The binder, an antibody Fv, covered a patch of a bacterial phosphoesterase made up of strands, one face of a helix and neighbouring loops. This surface mixed aromatic and aliphatic side chains with lysines and acidic residues.

Target sequence: MKILIIGDSHNNLSNLRHVMGFAKKNKAGAIIHTGDWGNFDNVKSVSDYGIPLYSCLGNADIDPNFKFEEFVKIEIDGVKIGIIHNIKKLKENREKFDIVFCGHTHKQNQEKNVINPGALENGINFAIYDTKTNQVEFMHE

Starting Fv: VH: QITLKESGPTLVKPTQTLTLTCTVSGFSLTSHGVNWIRQPPGKALEWLGVITGGNILIYNAAFMSRLTITKDNSKNQVVLTMNNMDPVDTATYYCARAGDDPRPWLMDYWGQGTLVTVSS VL: DIQMTQSPSSLSASVGDRVTITCKASQDIVKFLAWYQQKPGKAPKLLIYDASTRFTGVPDRFSGSGYGTDFTFTISSLQPEDIATYFCQQGFLQSWTFGQGTKLEIK

The two are predicted to dock like this:
Amino acid sequence: MKILIIGDSHNNLSNLRHVMGFAKKNKAGAIIHTGDWGNFDNVKSVSDYGIPLYSCLGNADIDPNFKFEEFVKIEIDGVKIGIIHNIKKLKENREKFDIVFCGHTHKQNQEKNVINPGALENGINFAIYDTKTNQVEFMHE
Amino acid sequence: QITLKESGPTLVKPTQTLTLTCTVSGFSLTSHGVNWIRQPPGKALEWLGVITGGNILIYNAAFMSRLTITKDNSKNQVVLTMNNMDPVDTATYYCARAGDDPRPWLMDYWGQGTLVTVSS
Amino acid sequence: DIQMTQSPSSLSASVGDRVTITCKASQDIVKFLAWYQQKPGKAPKLLIYDASTRFTGVPDRFSGSGYGTDFTFTISSLQPEDIATYFCQQGFLQSWTFGQGTKLEIK
């Protein structure tokens, strides 16, 4: 399964729509957003694309309608995935997960099994994770 | 014709592990997933978790520490395991077919349910 | 968790009556709402999904409407076989919850 990894969109709905178009075209099976949506209406708009959406809570996500957990644990194709906005707040050992997606710093980065897709706020920065190959591809425009 | 059927023990002692099997027919477990839901006597339905046709596994956070859901596509079976059973876990347990993408949350066809009683 | 509150908790109506049941979400769930019918001792049956779309084989007398937080389920002309408990269920994002149910009886 190909998974679109995004974060730190900070109310940039135009950039969110752009990457969702990419996700549909490339047949992404899920969307992971690492937090800092900035506006709950953006969550609703992304949900309308009909691709399963998983998200953690970012520090800018202050609207009471944001019911995301700070740390989200999911499993896709047997791959144990952690999702947390600020990796410095992770209370569990990261090695319990096959991969961890984070945000906060707005910088595309990979450190061991921790992946940051970068930010959508001021540019088209994201990652694609393939559960079949265990490969992460960083994308920017 | 789409069918789902729950099977397993109807009586479990406190602290024991419950294992329920959902056997499906009329669809492939690669095209549709299965939700697990329970209903305590006289109470609301509680969603427990789902495994989707695309192998996405999600648990209700309230039960996550005690639940395991697995599937075998070739046997048309989905298995629920729930550890450390307590009398408050007494309920009718259902499996239900998950809707197509994008609606894994939709429970379009249900099994008949199985009552599981947890008592000494 | 997103709480789903149904009203009324129970009601009695006569055959041929229009019946209305409401469901309120504790937050905006867009249109991700389903309605189920559960007869005594039976499993629930899906009636309505995406707030207003009838599931396959569901009679025209059943309908749903709503968006956001306030949802309505209607039986346009109550039939004897409609004795059941009716539940709403939200399917927004990752944690799915049911309303407490509305018990419908026929006079």
């Amino acid at each position: 399964m190909k998974i679109l990894i995004i974060g730190d969109s900070h109310n940039n709905l135009s950039n969110l729509r752009h990457v969702m178009g990419f996700a549909k075209k490339n047949k992404a099976g899920a969307i992971i957003h690492t937090g800092d949506w900035g506006n709950f209406d953006n969550v609703k708009s992304v949900s309308d694309y009909g691709i399963p959406l998983y998200s953690c809570l970012g520090n800018a996500d202050i609207d009471p309608n944001f019911k995301f957990e700070e740390f989200v644990k999911i499993e896709i194709d047997g791959v144990k995935i952690g999702i947390i906005h600020n990796i410095k707040k992770l209370k569990e050992n990261r090695e319990k997960f096959d991969i961890v997606f984070c945000g906060h710093t707005h910088k595309q980065n990979q450190e061991k099994n921790v992946i940051n897709p970068g930010a959508l706020e001021n540019g088209i920065n994201f990652a694609i994770y393939d559960t079949k190959t265990n490969q992460v591809e960083f994308m920017h425009e | 014709q789409i069918t789902l059927k729950e099977s397993g023990p109807t009586l479990v002692k406190p602290t024991q592990t419950l294992t329920l099997t959902c056997t499906v027919s009329g669809f492939s477990l690669t095209s549709h997933g299965v939700n697990w839901i329970r209903q305590p006597p006289g109470k609301a339905l509680e969603w427990l978790g789902v495994i989707t046709g695309g192998n996405i596994l999600i648990y209700n956070a309230a039960f996550m520490s005690r639940l395991t859901i697995t599937k075998d596509n070739s046997k048309n079976q989905v298995v629920l395991t729930m550890n450390n059973m307590d009398p408050v876990d007494t309920a009718t347990y259902y499996c239900a077919r998950a809707g197509d993408d994008p609606r894994p949350w939709l429970m379009d066809y249900w099994g008949q349910g199985t009552l599981v009683t947890v008592s000494s | 968790d997103i709480q789903m509150t149904q009203s009324p908790s129970s009601l009695s109506a006569s055959v041929g009556d229009r019946v209305t049941i409401t469901c309120k979400a504790s937050q905006d769930i867009v249109k991700f709402l389903a309605w189920y019918q559960q007869k005594p001792g039976k499993a629930p049956k899906l009636l309505i999904y995406d707030a207003s779309t009838r599931f396959t084989g569901v009679p025209d007398r059943f309908s749903g409407s709503g968006y956001g937080t306030d949802f309505t389920f209607t039986i346009s002309s109550l039939q004897p076989e409609d004795i059941a408990t009716y539940f709403c269920q939200q399917g927004f994002l990752q944690s799915w919850t049911f309303g407490q149910g509305t018990k419908l009886e026929i006079k």

All structures and binding effects here came from calculation, not experiment. Residues were numbered sequentially along each chain, not by an antibody scheme. Each step mutated the template, the best design up to that point, and was compared with it.

## Step 1: heavy R103F, light V30T

Heavy Arg103 in CDR-H3 had no consistent target contact, while light Val30 in CDR-L1 rested against target Lys44. The pair was predicted to be neutral, and the template was kept. Phe103 found no steady partner either, and Thr30 still met Lys44, probably because threonine resembles valine in shape.

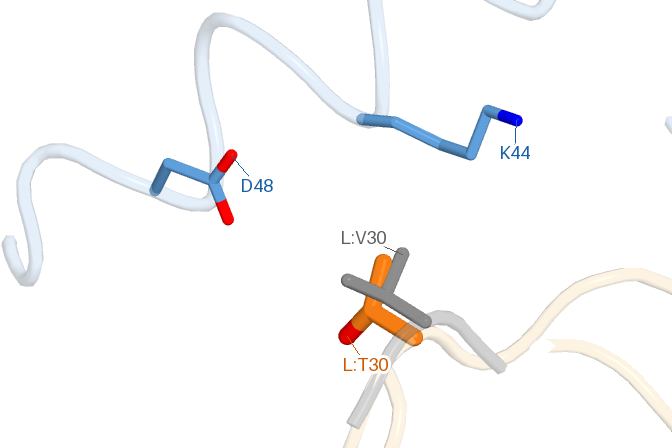
Light V30T is shown with the old side chain in gray, the new in orange, and target Lys44 and Asp48 in blue. Here and below, any dashes link polar atoms that lie close in one sampled model; the text counts only contacts that most of the models share.

## Step 2: heavy L57R, light Q94H

Heavy Leu57 in CDR-H2 lay against target Glu75, their backbones hydrogen-bonded, and light Gln94 in CDR-L3 touched target Tyr54. The result was a predicted loss. The variant could not be placed reliably, so it remained unclear which mutation was responsible.

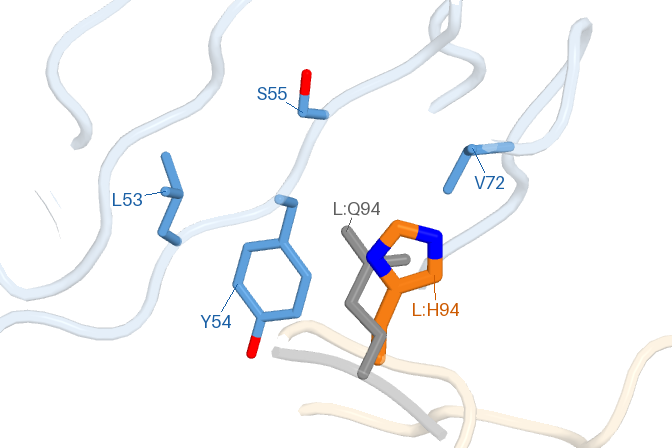
Light Q94H is shown with target Leu53, Tyr54, Ser55 and Val72.

## Step 3: heavy L57R, light D28E/F32Q

Heavy Leu57 paired with target Glu75, light Asp28 formed a salt bridge with target Lys44, and light Phe32 covered target Ser47. This variant was expected to be a weaker binder. Its contacts were uncertain. L57R had now appeared in two losses, though never alone, suggesting that a nearby glutamate did not guarantee a benefit from arginine.

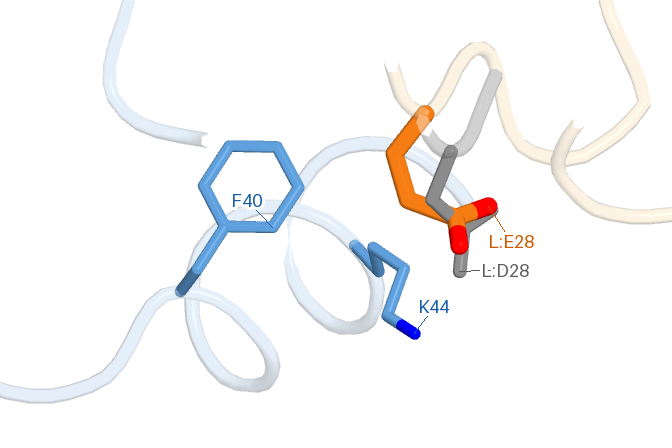
Light D28E is shown with target Phe40 and Lys44.

## Step 4: heavy L57V/I58A, light D28Y

Heavy Leu57 and Ile58 contacted target Glu75 and Tyr54, respectively, and light Asp28 paired with target Lys44. Together the mutations were predicted to impair binding. No dependable arrangement emerged. Trimming two nonpolar side chains and removing the salt bridge's negative charge could each have contributed.

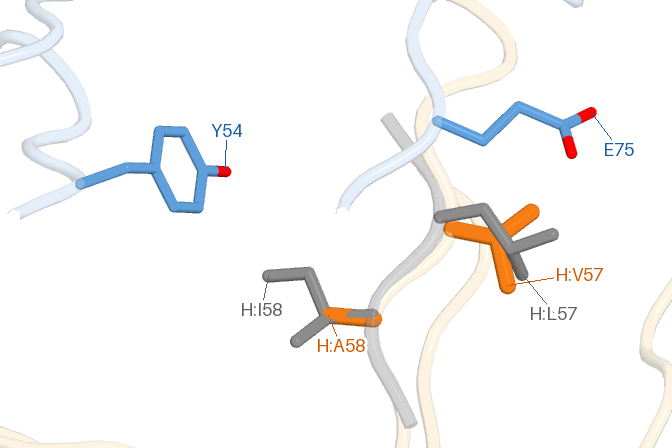
Heavy L57V/I58A is overlaid on the template's pose beside target Tyr54 and Glu75.

## Step 5: heavy I58L

Heavy Ile58 leaned on target Tyr54. Its replacement gave a predicted gain, and the variant became the template. Leu58 kept the same partner. Since the two residues are isomers, moving the branch away from the backbone may simply have improved the fit against the tyrosine.

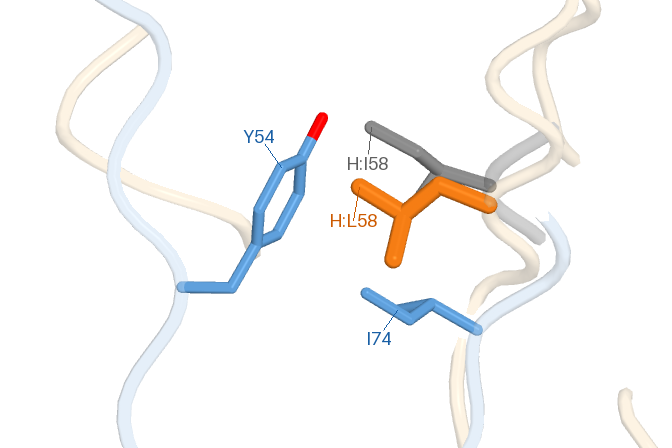
Heavy I58L is shown with target Tyr54 and Ile74.

## Step 6: heavy N55G/I56T, light Q94M

Heavy Asn55 hydrogen-bonded to target Asp77, and heavy Ile56 sat among target Met1, Tyr54 and Ile76. Light Gln94 touched target Tyr54 and bonded to the backbone of target Ser55. The combination was predicted to be strongly deleterious. The binding geometry was unresolved, but plausible costs included losing two hydrogen-bonding amides and putting a hydroxyl into a nonpolar patch.

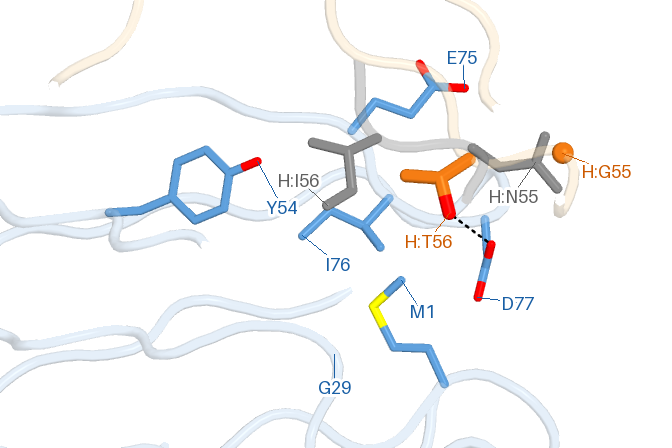
Heavy N55G/I56T is shown with target Met1, Tyr54, Ile76 and Asp77.

## Step 7: heavy N55I

Heavy Asn55 held target Asp77 through backbone pairing and further hydrogen bonding. By the model, the mutant was far less likely to bind. Although it could not be positioned with confidence, this single change marked Asn55 as important, probably because an amide can donate a hydrogen bond to aspartate and isoleucine's side chain cannot.

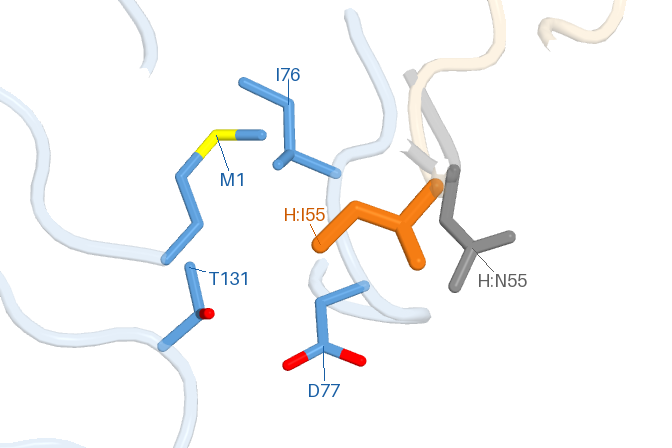
Heavy N55I is shown with target Met1, Ile76, Asp77 and Thr131.

## Step 8: light L93N

Light Leu93 in CDR-L3 nestled among target Val43, Leu53 and Phe68. Asparagine brought a large predicted loss. No trustworthy complex was obtained. Because the two residues are roughly alike in shape, the likely cause was a polar amide facing partners that offered it no side-chain hydrogen bonds.

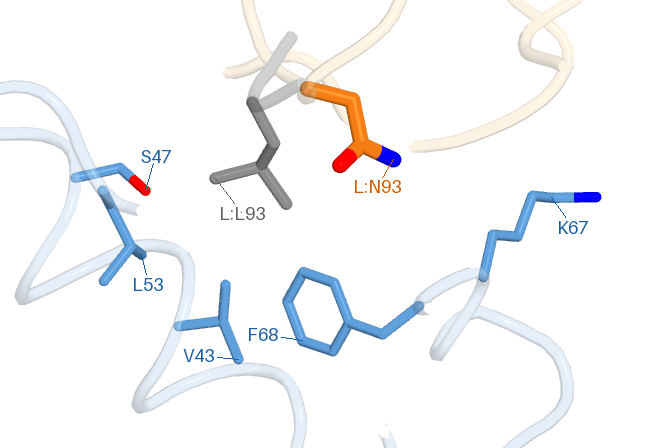
Light L93N is shown with target Val43, Leu53 and Phe68.

## Step 9: heavy P102G, light V30I/F32Y

Heavy Pro102 touched target Gly50, while light Val30 and Phe32 met target Lys44 and Ser47. The set was predicted to be beneficial and entered the template. Gly102 only grazed Gly50, and Ile30 and Tyr32 retained their partners.

Elsewhere, heavy Leu58 reached target Ile74, and light Ser26 gained a backbone hydrogen bond to target Lys67. Light Asp28 shifted its packing from target Lys44 to Phe40, and light Leu93 left target Val43. The Fv may have settled differently, but no single mutation could be credited.

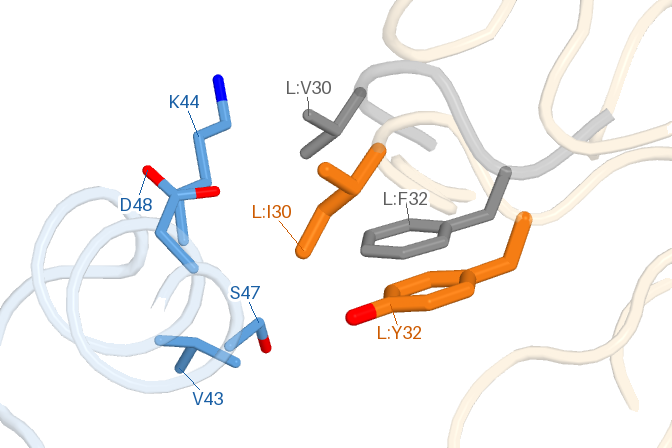
Light V30I/F32Y is shown with target Val43, Lys44, Ser47 and Asp48.

## Step 10: light Q27W/L93W

Light Gln27 hydrogen-bonded to the backbone of target Asn65 and Lys67, and light Leu93 contacted target Leu53, Ser55 and Phe68. The double mutant was expected to be a much weaker binder. Its placement was uncertain; either tryptophan may have been too bulky, and the glutamine's bonds may have been missed.

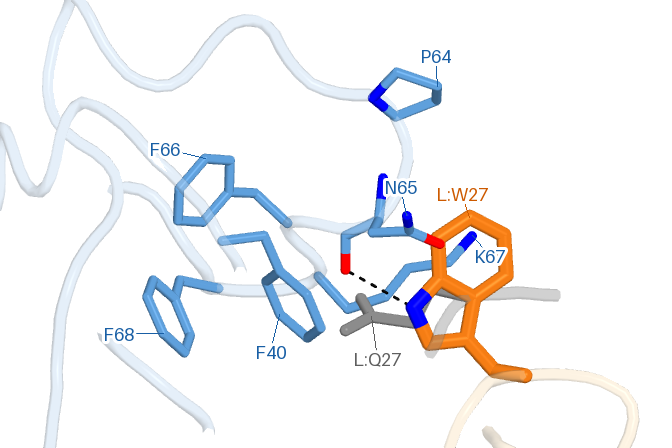
Light Q27W is shown with target Phe40, Asn65, Lys67 and Phe68.

## Step 11: heavy I56V, light Y32F

Heavy Ile56 touched target Met1, Tyr54 and Ile76, and light Tyr32 lay on target Ser47. These mutations were predicted to improve binding, and both were carried forward. Val56 kept Met1 and Ile76 but no longer reached Tyr54, while Phe32 stayed on Ser47. The shorter valine may have eased crowding, although removing the tyrosine hydroxyl could also have helped.

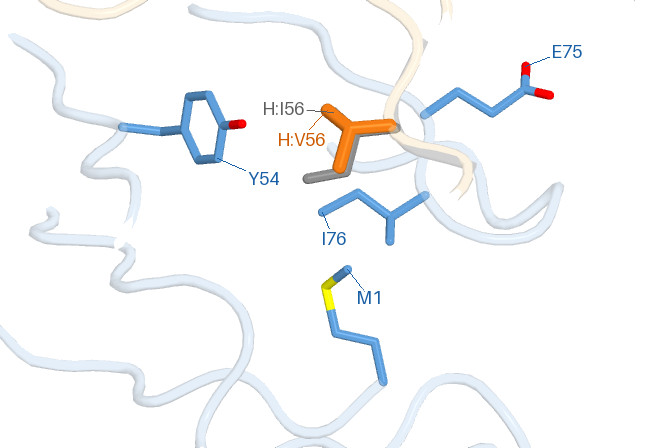
Heavy I56V is shown with target Met1, Tyr54, Glu75 and Ile76.

## Step 12: heavy L57F

Heavy Leu57 ran alongside target Glu75, backbone bonded to backbone. Phenylalanine was predicted to be highly deleterious. The model gave no reliable contacts. With arginine and valine also present in losing variants, this position seemed to need leucine's particular shape, perhaps to preserve the backbone pairing.

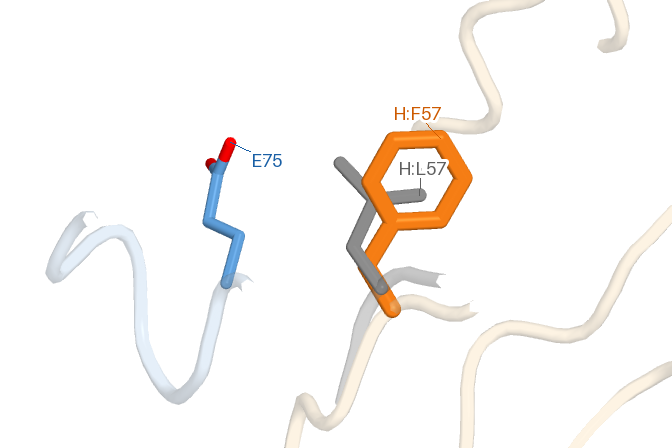
Heavy L57F is shown with target Glu75.

## Step 13: light Q27Y

Light Gln27 bonded to the backbone of target Asn65 and Lys67. A large predicted loss followed its replacement. Tyr27 touched both residues but bonded to neither. Hydrogen bonds from light Ser26, Asp28 and Gln94 to target Lys67, Asn65 and Glu69, respectively, also disappeared. The glutamine amide probably anchored a wider polar network.

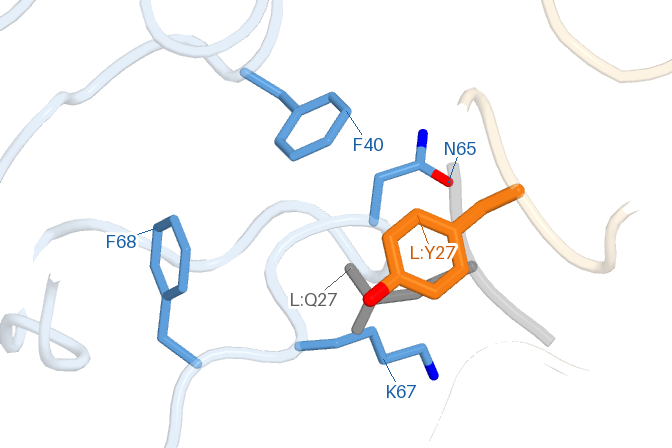
Light Q27Y is shown with target Phe40, Asn65, Lys67 and Phe68.

## Step 14: heavy V56I/G102D, light F32Y

Heavy Val56 met target Met1 and Ile76, heavy Gly102 skimmed target Gly50, and light Phe32 rested on target Ser47. The model made this variant much less likely to bind. Ile56 added target Tyr54, Asp102 hardly engaged Gly50, and Tyr32 merely brushed target Ser47 and Asp48.

Heavy Leu58 lost target Ile74, light Ser26 its bond to target Lys67, and light Asp28 its packing against target Asn65. Added bulk or charge may have unseated the Fv.

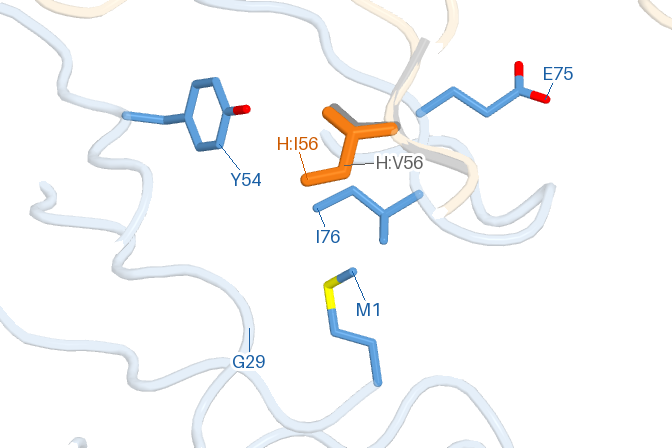
Heavy V56I is shown with target Met1, Tyr54, Glu75 and Ile76.

## Step 15: heavy V56S/D101Y, light Q94I

Heavy Val56 contacted target Met1 and Ile76, and heavy Asp101 scarcely reached target Pro52. Light Gln94 lay against target Tyr54 and Val72, bonding to target Glu69 and the Ser55 backbone. The changes were predicted to impair binding severely. Without a credible structure, the cause was uncertain, but a nonpolar contact had turned polar and a hydrogen-bonding one nonpolar.

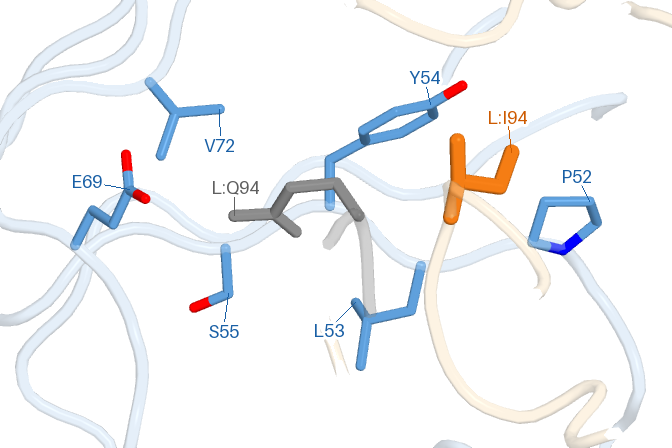
Light Q94I is shown with target Tyr54, Ser55, Glu69 and Val72.

## Step 16: heavy V56I, light L93I

Heavy Val56 sat against target Met1 and Ile76, and light Leu93 against target Leu53 and Phe68. The outcome was a large predicted loss. Both isoleucines kept those partners, and Ile56 added target Tyr54, but light Gln94 lost target Glu69 and Val72. Crowding at Tyr54 or altered branching next to Gln94 might have been responsible.

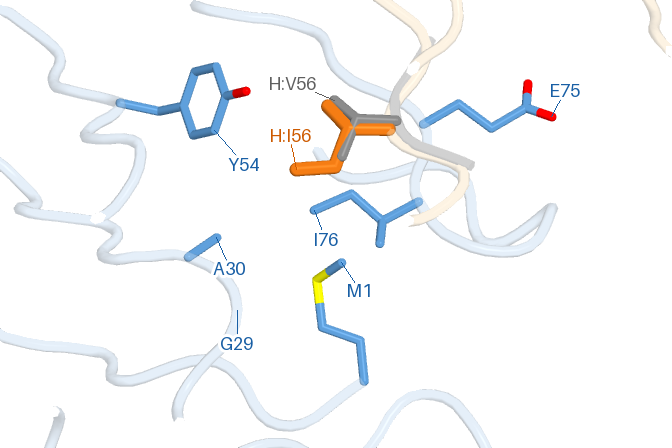
Heavy V56I is shown with target Met1, Gly29, Ala30, Tyr54 and Ile76.

## What the predictions favored

The best design was the template from step 11, which differed from the start by heavy I56V/I58L/P102G and light V30I. It was expected to be a much stronger binder than the starting Fv.

Final Fv: VH: QITLKESGPTLVKPTQTLTLTCTVSGFSLTSHGVNWIRQPPGKALEWLGVITGGNVLLYNAAFMSRLTITKDNSKNQVVLTMNNMDPVDTATYYCARAGDDGRPWLMDYWGQGTLVTVSS VL: DIQMTQSPSSLSASVGDRVTITCKASQDIIKFLAWYQQKPGKAPKLLIYDASTRFTGVPDRFSGSGYGTDFTFTISSLQPEDIATYFCQQGFLQSWTFGQGTKLEIK

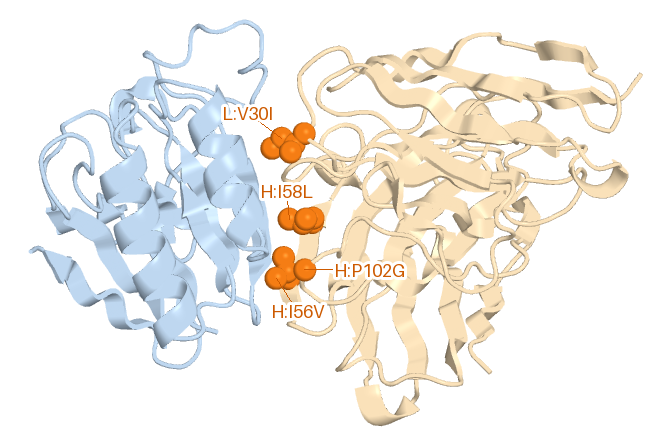
The whole final complex is shown with the target in pale blue, the binder in pale orange, and side chains that differ from the start as orange spheres.

In the heavy chain, the predictions favored a CDR-H2 that paired its backbone with target Glu75 and Asp77. This went with an amide at 55, a compact nonpolar valine at 56 against target Met1 and Ile76, leucine at 57, and leucine at 58 against target Tyr54 and Ile74.

In the light chain, they favored glutamines at 27 and 94 to hydrogen-bond with the target backbone, and leucine at 93 against target Leu53 and Phe68. Light Asp28 supplied the charge opposite target Lys44, while light Ile30, Phe32 and Phe92 covered the helix. The evidence was firmest for heavy 55, 57 and 58 and light 27 and 93, each of which was mutated alone.

The predictions disfavored polar groups on the nonpolar patches, hydrophobic replacements for the bonding amides, and aromatic rings at heavy 57 or light 27. On this surface, shape appeared to matter enough that even leucine and isoleucine were not interchangeable.